# A nanobody against elongation factor 1-beta

Elongation factor 1-beta is a nucleotide exchange factor in protein synthesis, and the sequence here may cover just one of its domains. The binding site spans a strand, an acidic helix, a glycine-containing loop and a nearby hydrophobic patch.

Target sequence: MGMVAMTYKLNPNSEVEDINAESIAEAVKSLASDSYDIQAVDVKPLAFGLKFVQVHVVMSDKEGGLSDAFEEKMSLIHGVGEIEVLSMGLL

Starting nanobody: QVQLQESGGGLVMTGGSLRLSCAVSGRTLSTLNMAWFRQAPGKEREFVSGMGRSGRTTYSADSVKDRFTISRDKTKNTVYLQMNSLKPEDTAVYYCAAGEGPWSFNRVDADSYAYWGQGTQVTVSS

A model of the two together, with the target as the first chain:
């Protein structure tokens, strides 16, 4: 049995006006499930009043594609641009 | 049939910049996870930077984070590696690799990529 801890940086989508990082953070929290143990969701300053969302989540590595699916779900949240994987570690 | 052709390698001074290109034929980039690996003499091939098939998710090794940026141009079906602040330890043959399937925890594993270019040499001198 393997668990993986992922830390993501969700950058604001430059093509979207009036991005609400706090709304993005709440949408990420709603993705919690038996598959995705969301440990932290933080809104952090980026630059010039812009903010990004940092996500720390734990998931099983036994079902292929869980991280791919989680990343896709986050990419569909209004205002999310590039998703950077900041760290990826086996527990 | 997927084919990958790297270009842009060469000799560059410490602190310099270089942009590598990987032209992809046989498949569109939207169907492929793309990655750059490198291999220095006497060392195992190591993951440098990668991008999932959506073009939205990226991951880079800690040793190149903040210095190297992976990107792509779907119009040219080409993936790039912008390398800045180069150091002698970046000297290696750089390989472009492509894979199918989920881009997951195996994204750093060379075995997860079925298609490989022939490599381009990058030499960083003092």
């Amino acid at each position: 049995m393997g668990m993986v801890a992922m830390t993501y940086k969700l950058n604001p989508n430059s093509e979207v006006e009036d991005i609400n990082a706090e709304s993005i953070a709440e949408a990420v929290k709603s993705l919690a499930s038996d598959s995705y143990d969301i440990q932290a969701v933080d809104v952090k300053p980026l630059a010039f009043g812009l903010k990004f969302v940092q996500v720390h989540v734990v998931m099983s590595d036994k079902e292929g594609g869980l991280s791919d699916a989680f990343e896709e779900k986050m990419s569909l949240i209004h205002g999310v641009g590039e998703i950077e994987v900041l760290s990826m570690g086996l527990l | 049939q997927v084919q990958l052709q790297e270009s842009g390698g060469g000799l560059v001074m410490t602190g310099g910049s270089l942009r590598l290109s990987c032209a992809v034929s046989g498949r569109t980039l939207s169907t492929l996870n793309m990655a750059w690996f490198r291999q220095a003499p006497g060392k195992e091939r190591e993951f440098v930077s990668g991008m999932g098939r959506s073009g939205r998710t990226t991951y880079s090794a800690d040793s190149v984070k903040d210095r190297f940026t992976i990107s792509r141009d779907k119009t040219k079906n080409t993936v790039y590696l912008q390398m800045n602040s180069l150091k002698p330890e970046d000297t290696a043959v750089y390989y472009c690799a492509a894979g199918e399937g989920p881009w997951s925890f195996n994204r750093v594993d060379a075995d997860s990529y079925a298609y490989w270019g022939q490599g381009t040499q990058v030499t960083v001198s003092s």

All structures and binding effects here are computed predictions, with no experimental measurement behind them. Residues are numbered sequentially along each chain, not by an antibody scheme.

The nanobody's CDR2 loop pairs backbone to backbone with target I83 and V85, while its CDR3 loop meets the helix, loop and patch. Each candidate carries nanobody mutations chosen by a script and is compared with the reference, the best design so far.

## The CDR2 and CDR3 contacts

Q: Nanobody P102 rests against target G65. What does P102N do?

A: The rank is about level, so the starting design remains the reference. N102 touches target G64 as well as G65, but binder R107 loses its hydrogen bond to target S67. The gain and loss may offset each other.

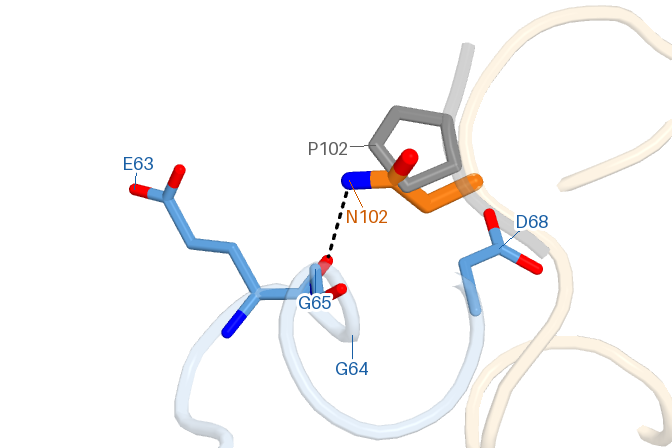
P102N near target E63, G64, G65 and D68, with the old side chain gray, the new one orange and target residues blue. These views use one predicted model apiece and draw its polar contacts as dashes; the text counts only contacts that most of the models share.

Q: Y59 lies against target V85 and M88, and S104 hydrogen-bonds to target S67. How do Y59G and S104A fare together?

A: The pair ranks far lower and is dropped. No reliable binding arrangement is predicted. Losing the ring, the hydroxyl or both could be responsible.

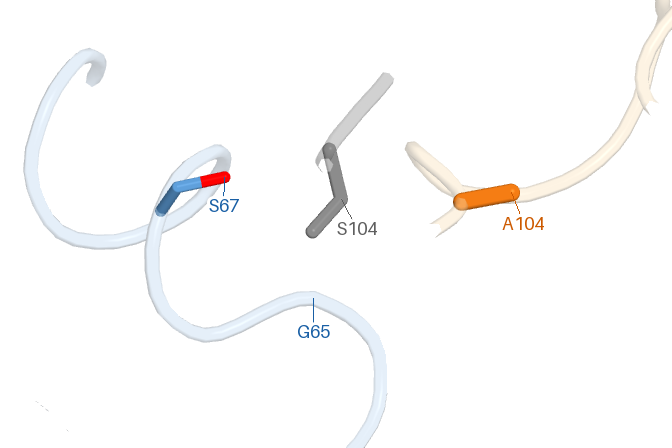
S104A near target G65 and S67, with the variant laid onto the earlier design's pose.

Q: What if S104L alone replaces the serine that bonds to target S67?

A: This candidate also ranks far lower, and its placement on the target is uncertain. Leucine's side chain cannot hydrogen-bond, and its branched bulk may fit poorly beside the target's loop.

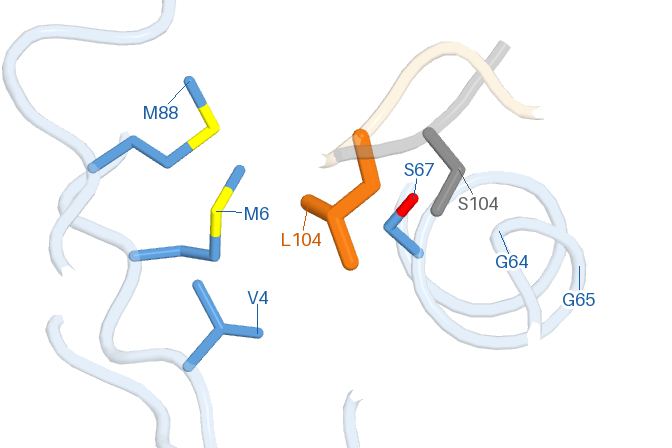
S104L amid target V4, M6, G64, G65, S67 and M88.

Q: R56 leans on target S75, hydrogen-bonds to the backbone of S75 and V80, and pairs with I83 through its own backbone. W103 only grazes target S67, D68 and E71. What follows from R56S with W103G?

A: A much lower rank follows, with no dependable model of the complex. Serine probably lacks arginine's reach, and glycine may loosen CDR3, but the two effects cannot be separated.

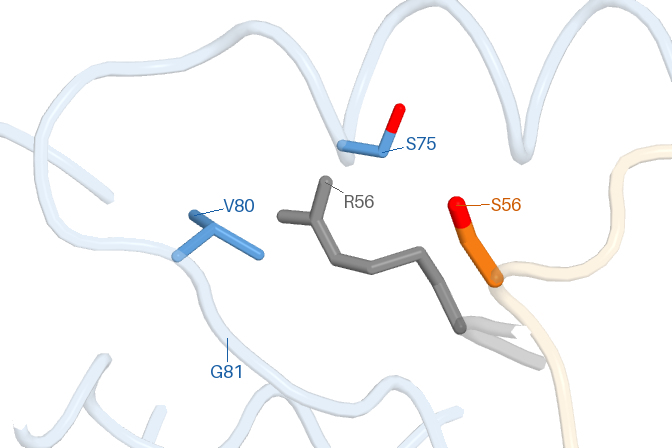
R56S beside target S75, V80 and G81.

Q: Y59Q exchanges the ring that covers target V85 and M88 for an amide. Where does it rank?

A: It ranks higher and becomes the reference. Q59 keeps the contact with target V85 but not M88, and binder S104 no longer bonds to target S67. The contacts do not explain the gain, though they suggest the ring is dispensable.

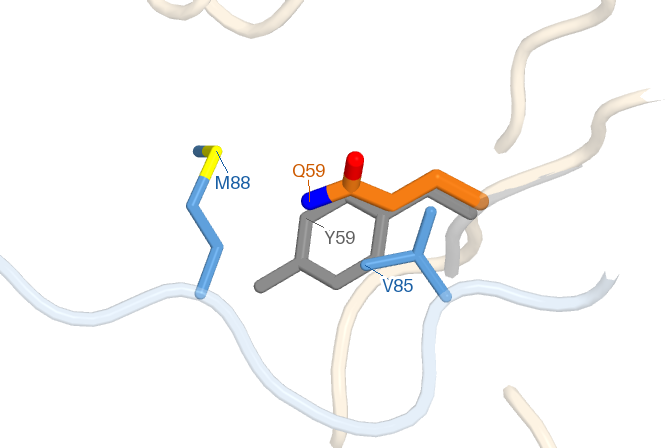
Y59Q next to target V85 and M88.

## CDR3 at the helix and hydrophobic patch

Q: In this reference, P102 sits against target D68. Does P102I matter?

A: The rank hardly moves, and proline stays. I102 touches target G65 along with D68. Since asparagine is tolerated too, this position seems not to depend on proline's rigid ring.

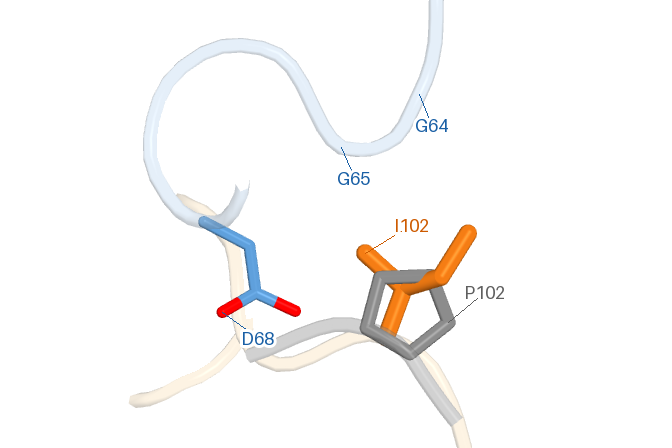
P102I near target G64, G65 and D68.

Q: F105 nestles among target V4, M6, M59, D61, S67 and M88. What is the effect of F105L?

A: The two rank about equally, so phenylalanine is retained. Leucine reaches the same target residues except M59. The patch appears to accept an aliphatic side chain as readily as an aromatic one.

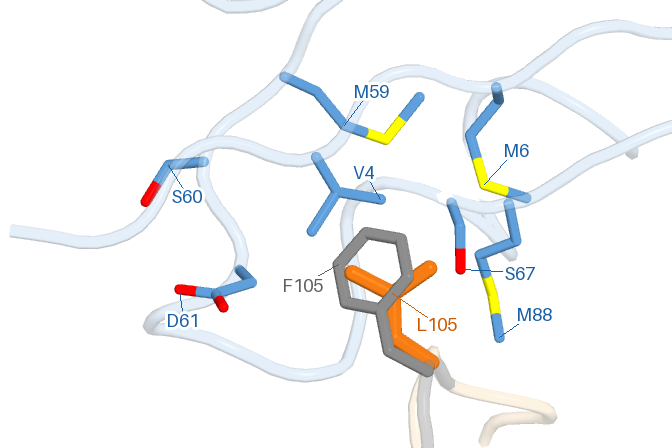
F105L among target V4, M6, M59, S60, D61, S67 and M88.

Q: S104 now just brushes target G65 and S67. How does S104R compare?

A: It ranks far lower, and the prediction settles on no trustworthy arrangement. Although the target has acidic residues nearby, a long, positive side chain may be hard to accommodate against this loop.

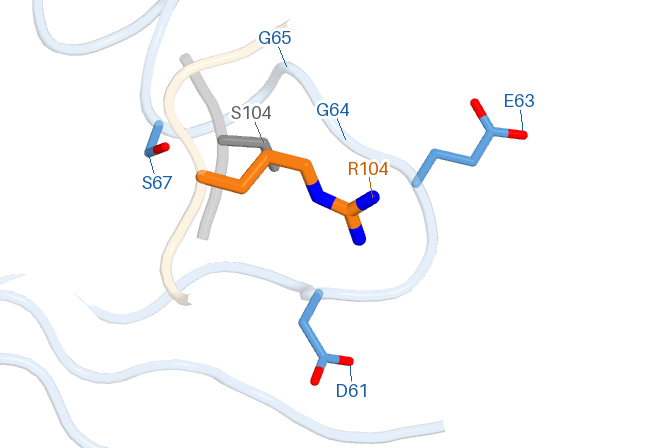
S104R near target D61, E63, G64, G65 and S67.

Q: R107 hydrogen-bonds to target S67 and forms a salt bridge with E71. What happens with R107K?

A: The candidate falls far below the reference and cannot be placed with confidence. Lysine keeps the charge, so the likely loss is arginine's broad guanidinium group, which can engage both partners at once.

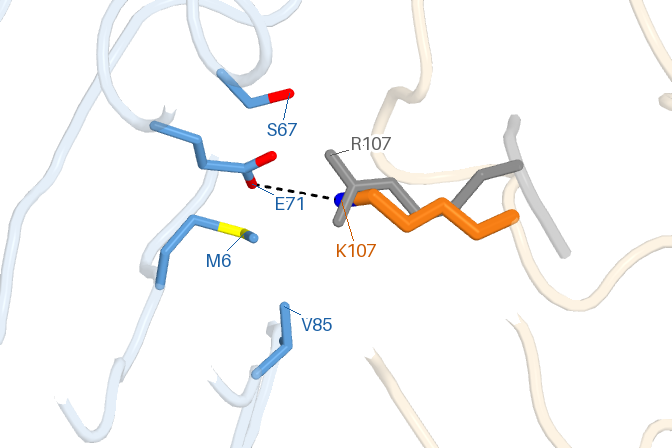
R107K with target M6, S67, E71 and V85.

## The CDR2 strand and neighboring CDR3 residues

Q: Q59 touches target V85. How does Q59V do?

A: Valine ranks much lower, leaving the binding geometry unresolved, and glutamine stays. Tyrosine and glutamine both extend farther and neither branches at the beta carbon, so reach or shape may matter more than hydrophobicity.

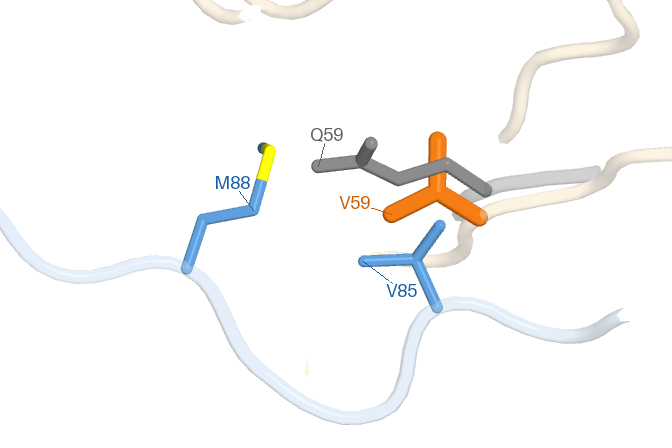
Q59V next to target V85 and M88.

Q: P102 contacts target D68, and the backbone of W103 hydrogen-bonds to that same residue. What comes of P102F plus W103A?

A: Together they rank far lower, with no convincing complex. Phenylalanine may crowd the helix, or tryptophan may be needed to shape CDR3. Both candidates that remove W103 drop sharply, but each carries another mutation.

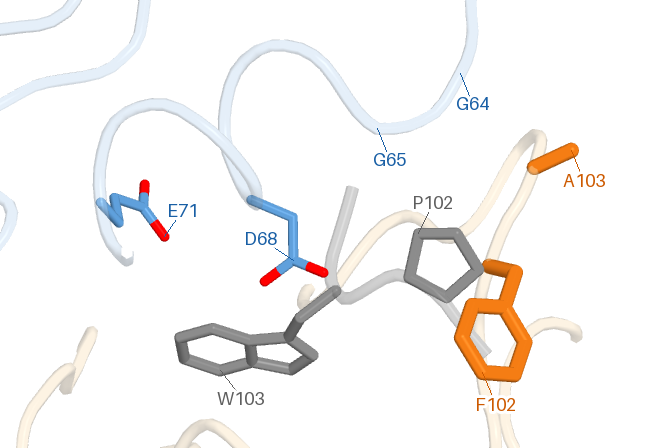
W103A and P102F near target G64, G65, D68 and E71, with the variant laid onto the earlier design's pose.

Q: R56 still lies on target S75 and pairs with I83, and here it bonds to the backbone of S75, V80 and G81. What does R56Y bring?

A: It brings a far lower rank and an uncertain placement. A flexible, positive side chain suits the backbone carbonyls exposed at a helix end, and a stiff, neutral ring probably cannot substitute.

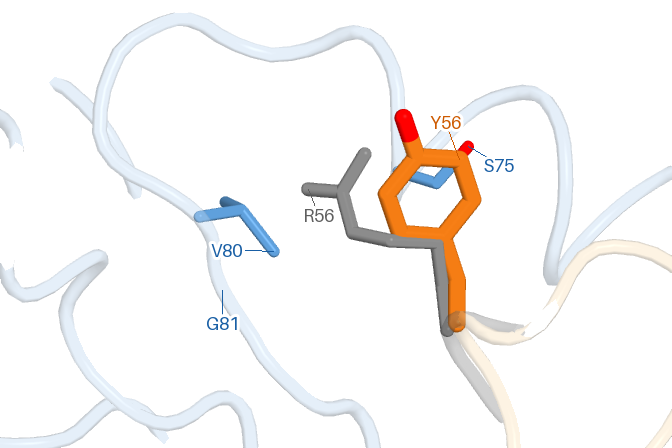
R56Y beside target S75, V80 and G81.

Q: T58 hydrogen-bonds to target E82, while its backbone pairs with I83 and V85. How does T58V rank?

A: Higher, making it the new reference. V58 gives up the side-chain hydrogen bond but keeps the backbone pairing and lies against target E82 and E84. Valine favors strand geometry and can meet the glutamates' carbon chains, which may outweigh the lost bond.

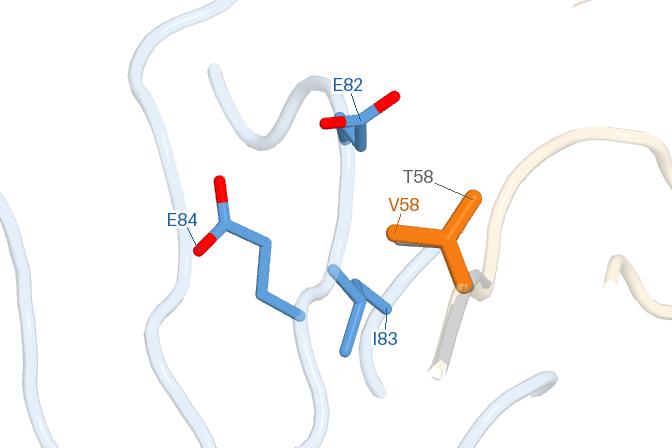
T58V across from target E82, I83 and E84.

Q: R56 contacts target S75, V80 and I83, and T57 rests on target E71 and I83. What about R56K with T57I?

A: This pair ranks higher, and both mutations carry forward. K56 keeps the S75 packing and I83 pairing, though the bonds to the S75 and V80 backbone are absent in this model. I57 touches the same residues as threonine. It may fill that space better while lysine preserves the charge, but neither earns the credit alone.

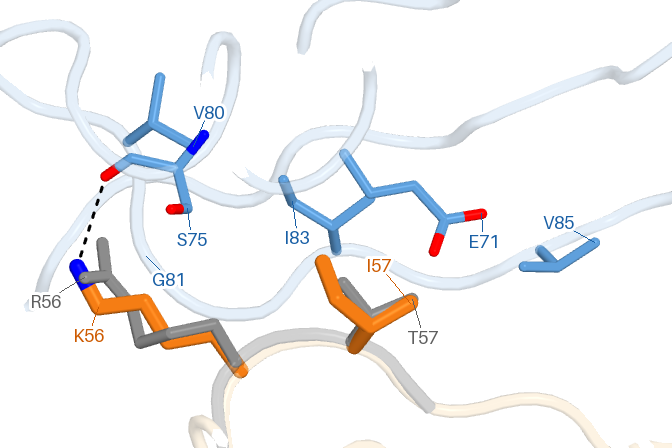
R56K and T57I with target E71, S75, V80, G81, I83 and V85.

## Around the target's glycine loop and acidic helix

Q: With CDR2 altered, S104 still only skims target G65 and S67. How does S104R fare in this setting?

A: Again it ranks far lower. This time a complex is modelled: R104 touches target G64, while binder R107 and the backbone of binder W103 lose their hydrogen bonds to target S67. Arginine seems to disturb its neighbors.

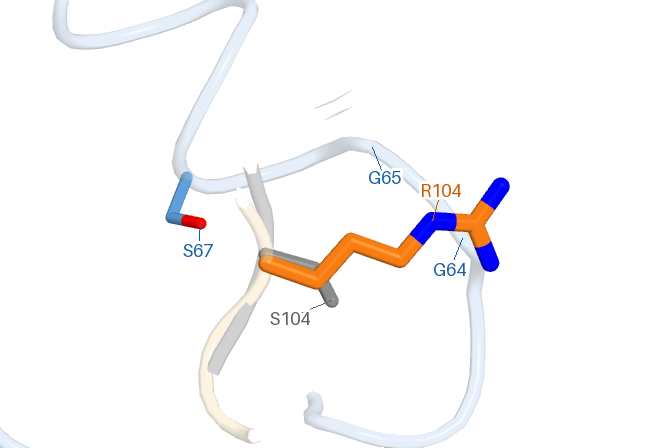
S104R beside target G64, G65 and S67.

Q: R107L puts leucine where arginine bonds to target S67 and E71. What is the result?

A: The rank is far lower, with no reliable fit to the target. Leucine can supply neither polar interaction. Taken with the lysine result, this suggests a need for arginine itself.

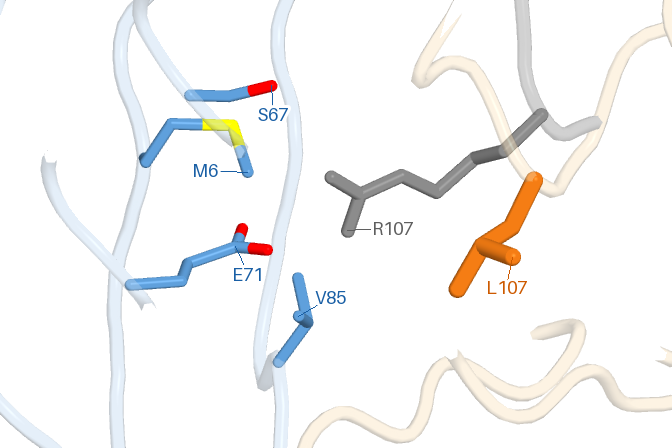
R107L near target M6, S67, E71 and V85, with the variant laid onto the earlier design's pose.

Q: What does S104D make of serine's faint contact with target G65 and S67?

A: Aspartate ranks higher and joins the reference. It sits against target G64 and hydrogen-bonds to the backbone of G65. A short carboxylate is well suited to accepting a bond from a loop's backbone NH, which may explain its advantage even on an acidic target.

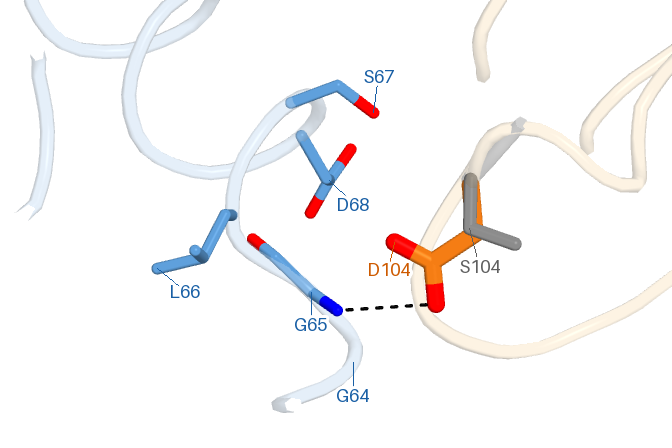
S104D beside target G64, G65, L66, S67 and D68.

Q: R53 forms a salt bridge with target D68. Where does R53L land?

A: It ranks far lower, so arginine stays. L53 makes no lasting contact, binder K56 slips off target S75, and binder P102 leaves target D68. New bonds from binder D104 to target S67 and from binder R107 to target D68 do not compensate. The original bridge probably helps position both loops.

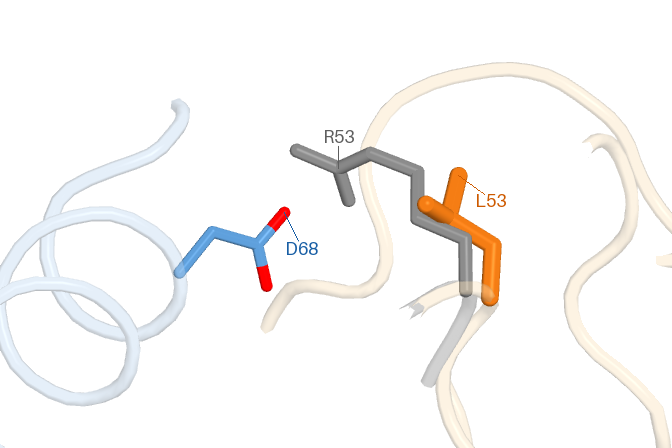
R53L facing target D68.

Q: D104 touches target G64 and bonds to the G65 backbone. How does D104M compare?

A: Methionine ranks lower and is not kept. It retains the G64 contact but loses the hydrogen bond, which supports the idea that this bond underlies aspartate's advantage.

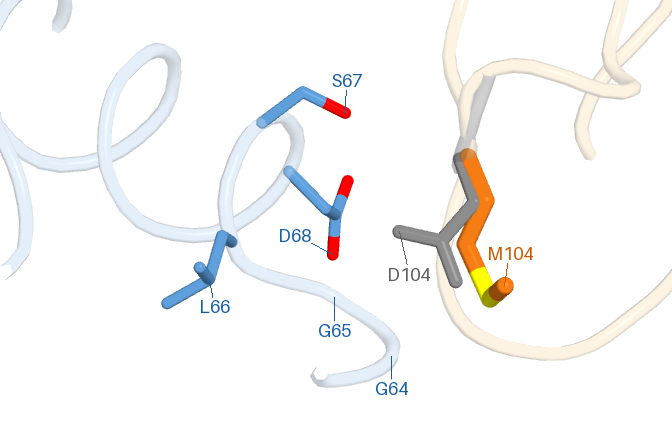
D104M beside target G64, G65, L66, S67 and D68.

## What this target wants

The best design carries R56K, T57I, T58V, Y59Q and S104D. It ranks far higher than the start, and its interface is predicted with confidence.

Final nanobody: QVQLQESGGGLVMTGGSLRLSCAVSGRTLSTLNMAWFRQAPGKEREFVSGMGRSGKIVQSADSVKDRFTISRDKTKNTVYLQMNSLKPEDTAVYYCAAGEGPWDFNRVDADSYAYWGQGTQVTVSS

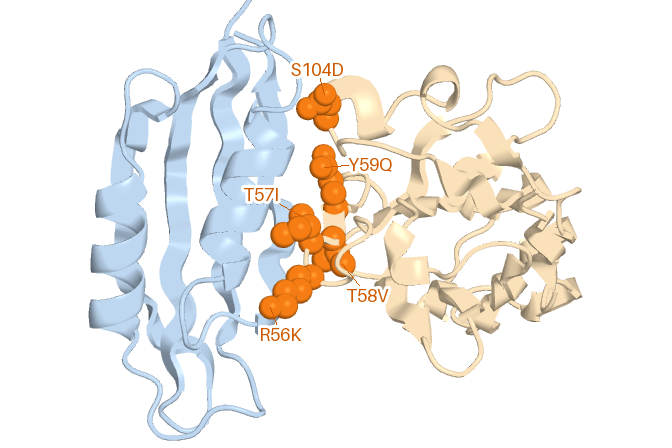
The final complex, with the target pale blue, the binder pale orange and side chains that differ from the start as orange spheres.

Along the target's strand, the predictions favor CDR2 backbone pairing with target I83 and V85, with valine at binder position 58 and glutamine at 59. Binder K56 and I57 are favored as a pair, and in the final model K56 bonds to the backbone of target S75. Binder framework residue K65 bonds to the backbone of target L86, though it is never varied.

At the acidic helix, the predictions favor arginines: binder R53 for target D68, and binder R107 for target S67 and E71. The glycine loop is best served by a short hydrogen-bond acceptor, binder D104. The hydrophobic patch around target V4, M6 and M88 takes phenylalanine or leucine at binder position 105. Binder position 102 tolerates proline, asparagine or isoleucine, and keeping W103 is prudent, although its role is not isolated.

The predictions argue against tyrosine at binder position 56, valine at 59, leucine, arginine or methionine at 104, and giving up either R53 or R107, even for lysine at 107.